How does an antibody grip a surface where acidic side chains, which are costly to pull out of water, sit among hydrophobic ones? That is the problem posed by this site on a 2Fe-2S ferredoxin-type domain-containing protein from Rhabditida. All structures and outcomes described here are computed predictions, not laboratory measurements.

Target sequence: MWKNLLSTTPKLLRQLIQHRPYSSESAVKVTFKTRTGDIAATGQLGESLLDVVINNDLPLDGFGACEGTVACCTCHVILNPEHFNRLAEASEEEMDMLDLAPALDDYSRLGCQVVLTKADKPEITVVVPDETRDARTL

Starting antibody Fv: VH: EVQLVQSGAEVKKPGSSVKVSCKASGGSISKLRISWVRQAPGQGLEWMGVILQLLDILNYAQKFQGRVTITADESTSTAYMELSSLRSEDTAVYYCARLRRYLSRFTSWGQGTLVTVSS VL: NFMLTQPHSVSESPGKTVTISCTRSSGSIGDRFVQWYQQRPGSAPTTVIYENNKRPSGVPDRFSGSIDSSSNSASLTISGLKTEDEADYYCQSSDSDRDGVVFGGGTKLTVL

Modelled complex:
């Protein structure tokens, strides 16, 4: 499908298809803290954390399996309280998925619902829990 | 959105058991955390336990361990709480409530079921 | 496991402000979100504060919640008291596994 097509194409072609600006003025450094180490990437304002993972081909196996349709918990991240508190409240669909998530924290969100804004500059750090659940398999 | 409707009031003798039902609409009962909370006359809220059938979660408050049994039946969209070896101090209104674990709050409450234990 | 302790009763005149405390016995009050419920006689509880300090739609902004780490407590503050605010109020949190629920003992608010 769309995601699979992008994953098999050359990096340059993927960037052209997306038509996103590559400007340091809109850039946010995103660090994903995982059990096996930290993964840093550059995201752009308006991208979700899932977009950051996809657009940078980050080595987060299984992250965002439902492609942002809020049908799985595989993009589960845990945010700093300050970051969490500046976000709009989670939708009922997001909360329904989070209710099923392993390693749930008070500051948990689905990464596909966390969009980078100017308040996130110059950088943010998010935690990727060790265990996630794909609710589509339940 | 999720609505919970409970069975009617009951009068029981000491030593017997009561089973209260809680029918859910607006969601799949197997995917909902259904909690039971009781309130004796003039007293506070007392949490009894929770079930989430989909994930095989079943937890009881220590005070009720061994006397309470919480179950759910997806085919009828109904949760049950059974309390055995009833005593007069078990006289209370029994509520079922949907617990949203993500926020650790109750988002829907049943209307309550009065259980009176008297000789 | 921990307990949440509330005053048994509080009273105040219409138009005034009341604060109801909720003190956690062990662990930090900030470890889990605190909710507040209002309950009128004969009715199920309703949420007036969630996530420490947020109001559901329809709850007046004269209801507010706060956390105080130094006293290890949460507070519900009701300003501009109205006679309709007369009710029982409960704080609530969850235990370490998040499937267990802890209620405070409840506070009867009287509006004189």
């Amino acid at each position: 499908m769309w995601k699979n097509l992008l994953s098999t194409t050359p990096k340059l072609l993927r960037q052209l298809i997306q038509h996103r600006p590559y400007s340091s003025e809109s850039a946010v450094k995103v660090t994903f803290k995982t059990r096996t180490g930290d993964i840093a990437a550059t995201g752009q304002l308006g991208e979700s954390l899932l977009d950051v993972v996809i657009n940078n081909d980050l080595p987060l196996d299984g992250f965002g399996a439902c492609e942002g349709t809020v049908a799985c918990c595989t993009c589960h991240v845990i945010l700093n309280p300050e970051h969490f508190n500046r976000l709009a409240e989670a939708s009922e669909e997001e909360m329904d998925m989070l209710d099923l998530a392993p390693a749930l924290d008070d500051y948990s969100r689905l990464g596909c619902q966390v969009v980078l804004t100017k308040a996130d500059k110059p950088e943010i750090t998010v935690v990727v829990p060790d265990e996630t659940r794909d609710a589509r398999t339940l | 959105e999720v609505q919970l409707v409970q069975s009617g009031a009951e009068v029981k003798k000491p030593g017997s058991s009561v089973k209260v039902s809680c029918k859910a609409s607006g969601g799949s009962i197997s995917k909902l955390r259904i909690s039971w909370v009781r309130q004796a006359p003039g007293q506070g809220l007392e949490w009894m336990g929770v079930i989430l059938q989909l994930l095989d979660i079943l937890n009881y408050a220590q005070k009720f361990q061994g006397r309470v049994t919480i179950t759910a039946d997806e085919s009828t969209s109904t949760a049950y709480m059974e309390l055995s070896s009833l005593r007069s101090e078990d006289t209370a209104v029994y509520y079922c409530a949907r617990l949203r674990r993500y926020l650790s709050r109750f988002t829907s409450w049943g209307q309550g079921t009065l259980v009176t234990v008297s000789s | 496991n921990f307990m949440l302790t509330q005053p048994h009763s509080v009273s105040e005149s219409p138009g005034k402000t009341v604060t109801i405390s909720c003190t956690r016995s062990s662990g930090s009050i900030g470890d889990r979100f605190v909710q507040w419920y209002q309950q009128r006689p004969g009715s199920a509880p309703t949420t007036v504060i969630y996530e420490n300090n947020k109001r559901p739609s329809g709850v007046p902004d004269r209801f507010s919640g706060s956390i105080d780490s130094s006293s290890n407590s949460a507070s519900l503050t009701i300003s501009g008291l109205k006679t309709e605010d007369e009710a029982d109020y409960y704080c609530q949190s969850s235990d370490s596994d998040r499937d267990g629920v802890v209620f405070g003992g409840g506070t009867k608010l009287t509006v004189l």

Antibody residues are marked HC (heavy chain) or LC (light chain), and unmarked residues belong to the target. Numbering is sequential along each chain. Each step is built on, and compared with, the best design so far, called the baseline.

## Step 1: LC R98Y

LC R98, in CDR-L3, forms a salt bridge with target D106. What does a tyrosine do in its place?

Predicted affinity stays about the same, and the baseline stands. The tyrosine lies against D105 and D106 and hydrogen-bonds to the side chain and backbone of D106, which may compensate for the lost charge pair.

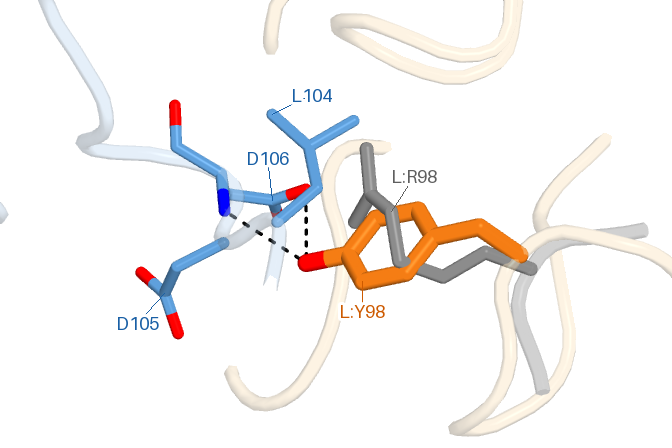
LC R98Y beside target L104, D105 and D106, with the old side chain gray, the new one orange and target residues blue. These views use one predicted model apiece and draw its polar contacts as dashes; the discussion ignores those that don't recur across predictions.

## Step 2: LC F33H/Y50I

LC F33, in CDR-L1, touches target D106 and Y107, and its backbone hydrogen-bonds to D106. Framework residue LC Y50 hydrogen-bonds to E89. How do histidine and isoleucine compare?

The pair roughly ties in silico and is not kept. Histidine retains only the packing against D106, and isoleucine makes no lasting contact. Elsewhere, HC R33 replaces HC R98 and HC R100 as the salt-bridge partner of D99. The lost contacts seem dispensable or compensated here.

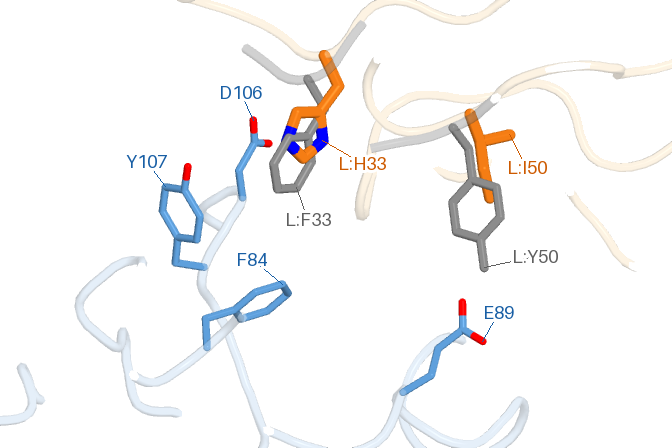
LC F33H/Y50I with target F84, E89, D106 and Y107.

## Step 3: LC E51F

LC E51, in CDR-L2, only grazes target F84. What happens with a phenylalanine here?

Predicted affinity is essentially unchanged, so the glutamate stays. The new ring rests against F84, but HC R100 loses its bonds to M95 and D99, and LC F33 its hydrogen bond to D106. Gain and losses may cancel.

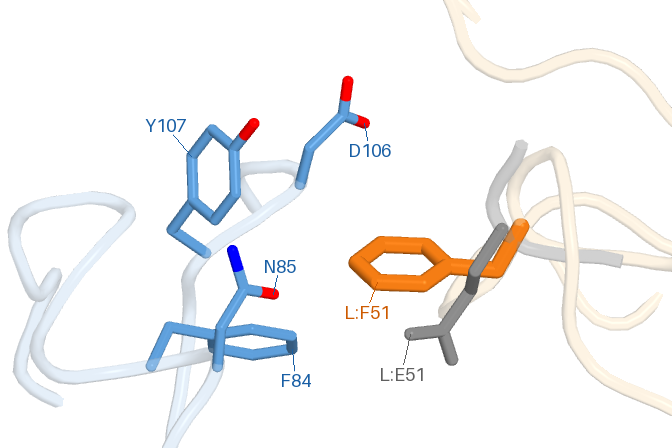
LC E51F with target F84, N85, D106 and Y107.

## Step 4: HC L55M

HC L55, in CDR-H2, sits against target L100, R133 and L138. How does methionine fare?

Predicted affinity increases, and HC L55M joins the baseline. Methionine touches only L100, while HC R101 gains packing against D99 and a hydrogen bond to its backbone. The flexible, unbranched side chain may let the neighboring loop settle. However, HC L54 leaves L100 and HC R98 loses both salt bridges, so the contacts give no clear explanation.

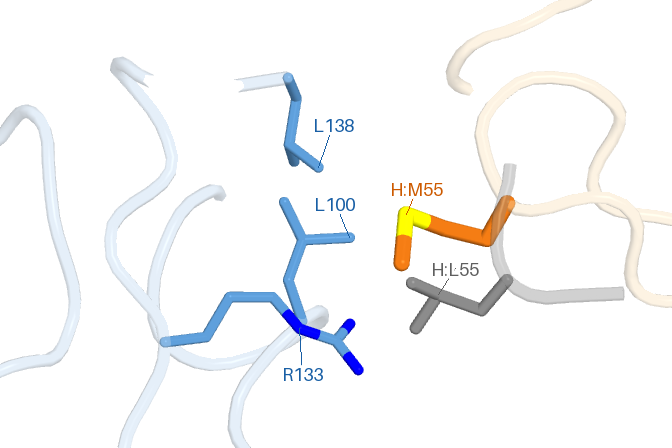
HC L55M with target L100, R133 and L138.

## Step 5: HC L103R

HC L103, in CDR-H3, leans on target M95. What follows when it becomes arginine?

The variant underperforms in silico and is set aside. Arginine merely brushes E89, M95 and D106, and the antibody shifts. HC R33 gains a salt bridge to D99 as HC R100 and HC R101 lose contacts there. In these surroundings, the added charge apparently finds no firm partner.

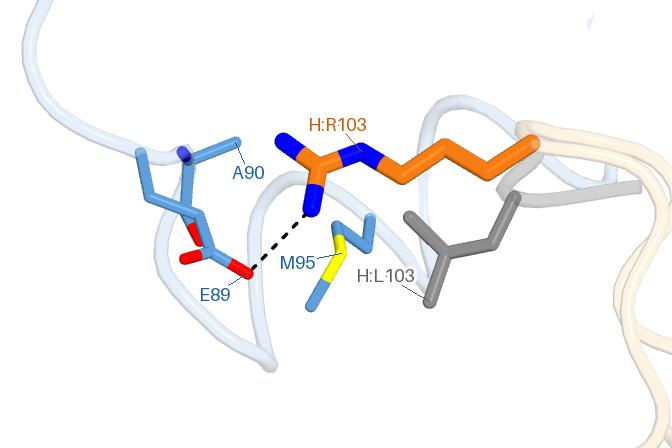
HC L103R with target E89, A90 and M95.

## Step 6: LC F33P

In the current baseline, LC F33 contacts target F84, D106 and Y107, and its backbone hydrogen-bonds to D106. What is the effect of proline?

Predicted affinity decreases sharply, and the baseline is retained. Proline, which has no backbone NH to donate, keeps only the packing against D106. Histidine shed similar contacts harmlessly in step 2, so the likelier cost is the accompanying change of pose, which pulls HC M55 off L100 and loosens HC R101 at D99.

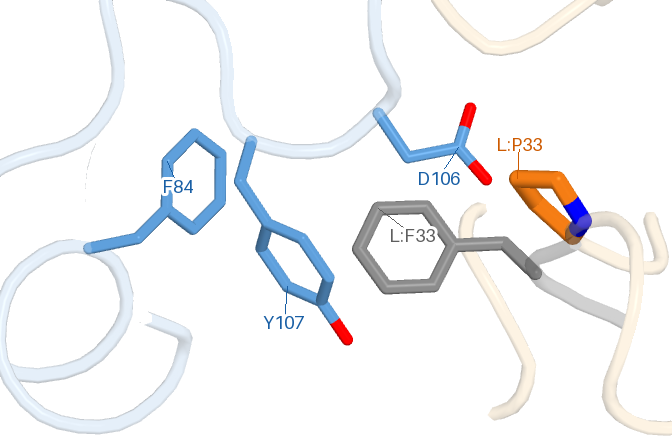
LC F33P with target F84, D106 and Y107.

## Step 7: HC M55L/LC F33P

HC M55 touches target L100, while LC F33 meets F84, D106 and Y107. What if the first returns to leucine as the second becomes proline?

This combination underperforms in silico and is dropped. Leucine still reaches L100, but proline contacts only D106. The pose moves and HC R101 loses hydrogen bonds to the D99 and A101 backbones, suggesting a disturbance like that in step 6.

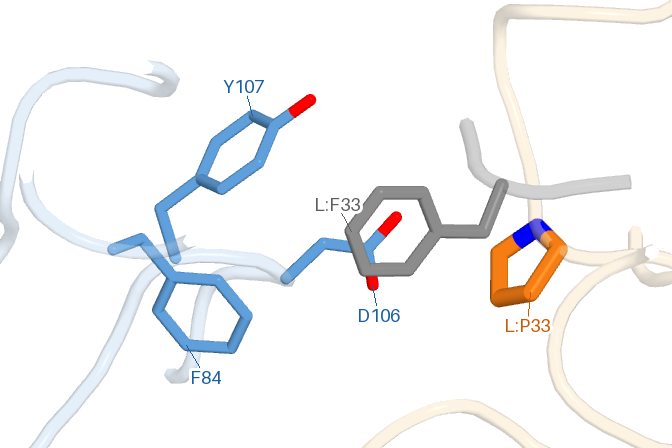
LC F33P in step 7, with target F84, D106 and Y107.

## Step 8: HC R101K

HC R101, in CDR-H3, lies along target D99 and L104, hydrogen-bonds to the backbones of D99 and A101, and also bonds to D99 through its own backbone. How does lysine compare?

Predicted affinity decreases, so arginine remains. Lysine keeps the main-chain bond and the L104 contact but loses both bonds to the target backbone. Since the charge is the same, arginine's branched array of hydrogen-bond donors is probably what matters.

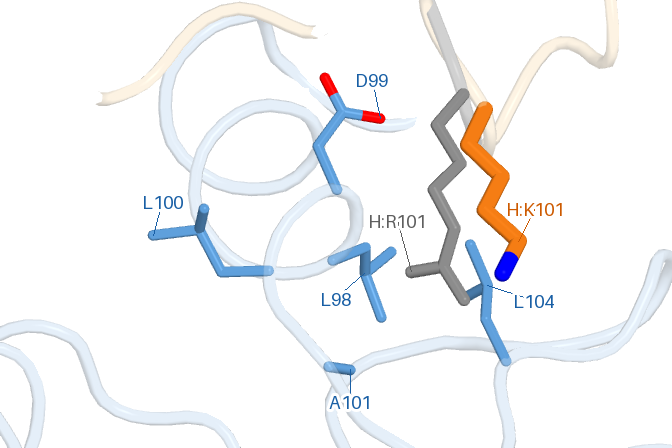
HC R101K with target L98, D99, L100, A101 and L104.

## Step 9: HC D56G/LC F33P

HC D56, in CDR-H2, has no stable target contact, whereas LC F33 touches F84, D106 and Y107. What comes of substituting glycine and proline, respectively?

The design underperforms in silico and is not carried forward. Glycine just skims L138, as proline does D106. The antibody moves, costing HC M55 its L100 contact and HC R101 part of its hold on D99. The resemblance to step 6 implicates proline, although glycine is not tested alone.

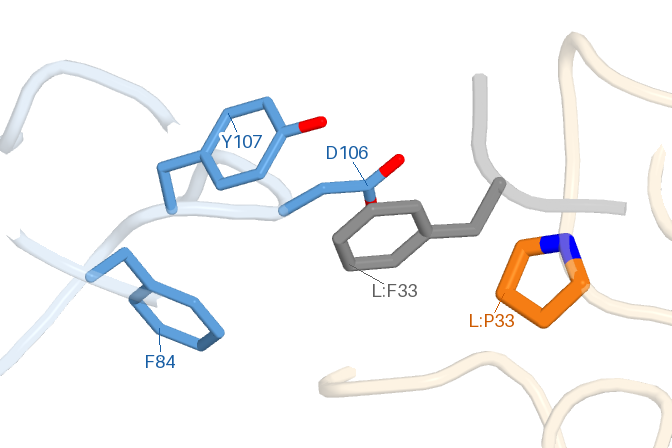
LC F33P in step 9, with target F84, D106 and Y107.

## Step 10: HC R100S/R101T

HC R100, in CDR-H3, forms salt bridges with target E92, D96 and D99 and rests on M95. HC R101 engages D99, A101 and L104. How do serine and threonine perform?

Predicted affinity decreases, and both arginines stay. Serine hydrogen-bonds to D99, and threonine keeps only its main-chain bond to that residue. Short, neutral side chains probably cannot span the acidic helix, and new salt bridges from HC R98 do not appear to make up the difference.

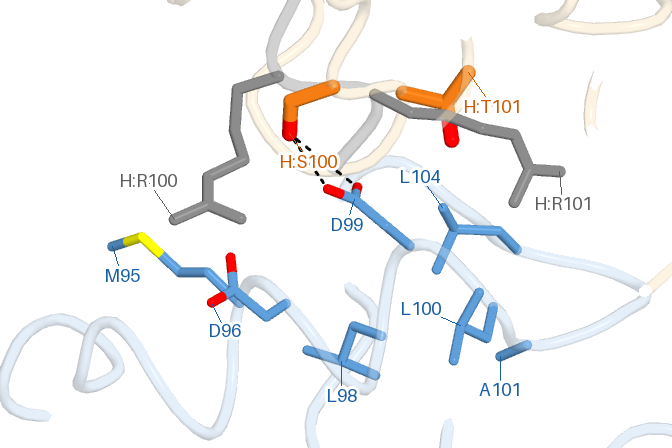
HC R100S/R101T with target M95, D96, L98, D99, L100, A101 and L104.

## Step 11: HC R100G

What if HC R100 alone, the partner of target E92, M95, D96 and D99, becomes glycine?

The variant underperforms by a wide margin in silico and is discarded. Glycine hardly reaches D99, the pose changes, and HC R101 loses contacts too. Removing the charge that pairs with the acidic cluster is the likely cause, perhaps compounded by a floppier loop.

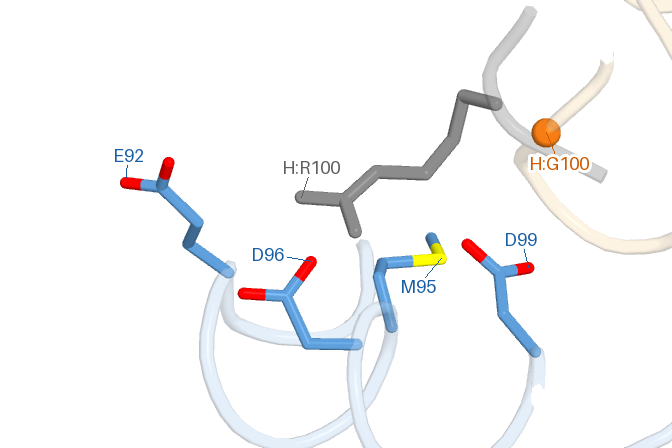
HC R100G with target E92, M95, D96 and D99.

## Step 12: HC R100I

HC R100 combines those salt bridges with packing against target M95. What does hydrophobic isoleucine do here?

Predicted affinity decreases, leaving the baseline as it is. Isoleucine makes only glancing contact with M95 and D99, and the antibody repositions. Nonpolar bulk seems a poor replacement for arginine's reach and charge.

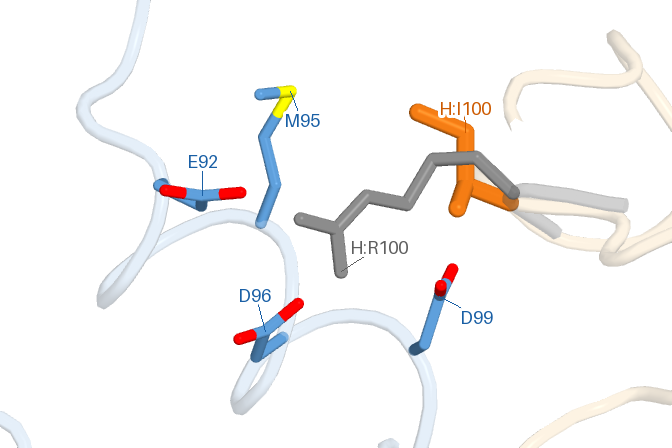
HC R100I with target E92, M95, D96 and D99.

## Step 13: HC R33A/L103R

HC R33, in CDR-H1, hydrogen-bonds to the backbone of target D99, and HC L103 contacts M95. What happens when they become alanine and arginine?

The pair outperforms the baseline in silico, and both substitutions are kept. Alanine has no stable contact. In a shifted pose, HC R103 lies against F84 and D106 and hydrogen-bonds to the D106 backbone. HC K31 and HC L52 reach L100, while LC F33 loses Y107 and its hydrogen bond to D106.

Only HC R33A separates this design from step 5, so trimming that side chain may allow a pose that suits HC R103. Whether alanine would help alone is untested.

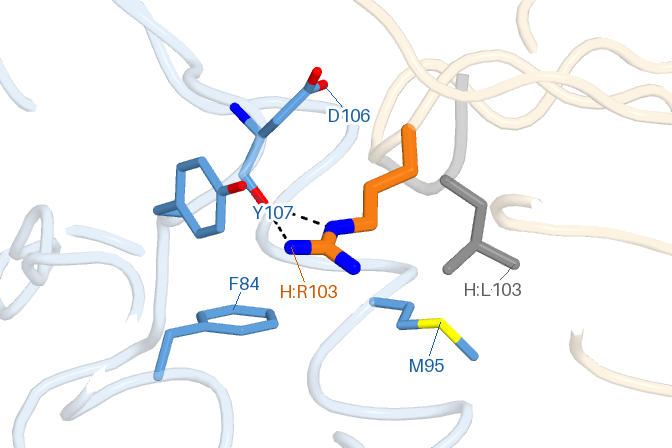
HC L103R with target F84, M95, D106 and Y107.

## Step 14: LC F33P

LC F33 now touches only target D106. How does proline fare in this setting?

Predicted affinity increases, and the substitution is kept. Proline preserves the D106 contact, while LC R32 gains packing against D106 and LC Y50 against E89. With the phenylalanine's other contacts already gone, proline plausibly has little to disrupt and may let its neighbors move closer.

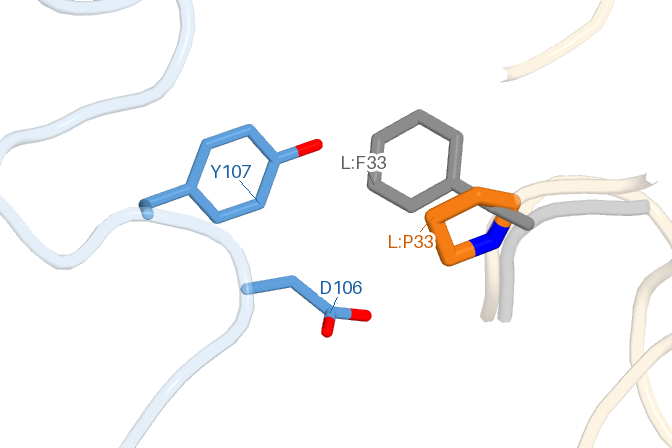
LC F33P with target D106 and Y107.

## The resulting design

The best design overall, from step 14, carries HC R33A/L55M/L103R and LC F33P. It far outperforms the start in silico, and its interface is predicted with confidence.

Final sequence: VH: EVQLVQSGAEVKKPGSSVKVSCKASGGSISKLAISWVRQAPGQGLEWMGVILQLMDILNYAQKFQGRVTITADESTSTAYMELSSLRSEDTAVYYCARLRRYRSRFTSWGQGTLVTVSS VL: NFMLTQPHSVSESPGKTVTISCTRSSGSIGDRPVQWYQQRPGSAPTTVIYENNKRPSGVPDRFSGSIDSSSNSASLTISGLKTEDEADYYCQSSDSDRDGVVFGGGTKLTVL

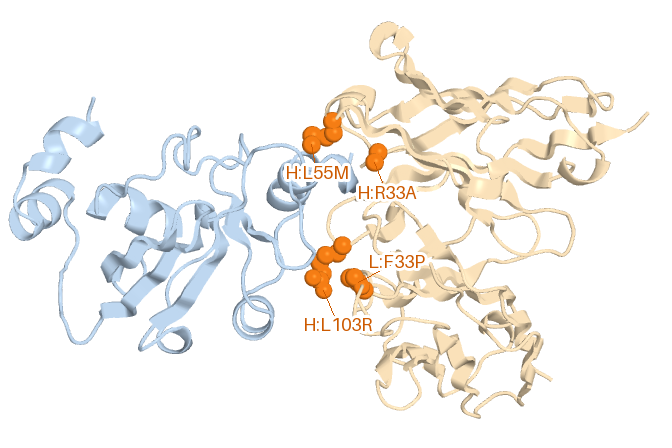
The whole final complex, with the target pale blue, the antibody pale orange and side chains that differ from the start as orange spheres.

## What this target wants

The predictions favor an arginine-rich CDR-H3 facing the acidic helix. HC R100 needs length and positive charge to pair with E92, D96 and D99, supported by HC R98, and HC R101 needs arginine's hydrogen bonds to the target backbone. HC Y102, never varied, sets an aromatic ring among F84, M95, L98 and L104.

Around this core, the models favor nonpolar packing on target L100, with methionine preferred over leucine at HC 55. Arginine at HC 103 is favored alongside alanine at HC 33, and proline at LC 33 only once that pair is present. Aromatic substitutions at LC 51 and LC 98 bring no clear predicted gain.

The predictions argue against short or neutral residues at HC 100, even a conservative lysine at HC 101, and using HC L103R or LC F33P without the substitutions that accommodate them.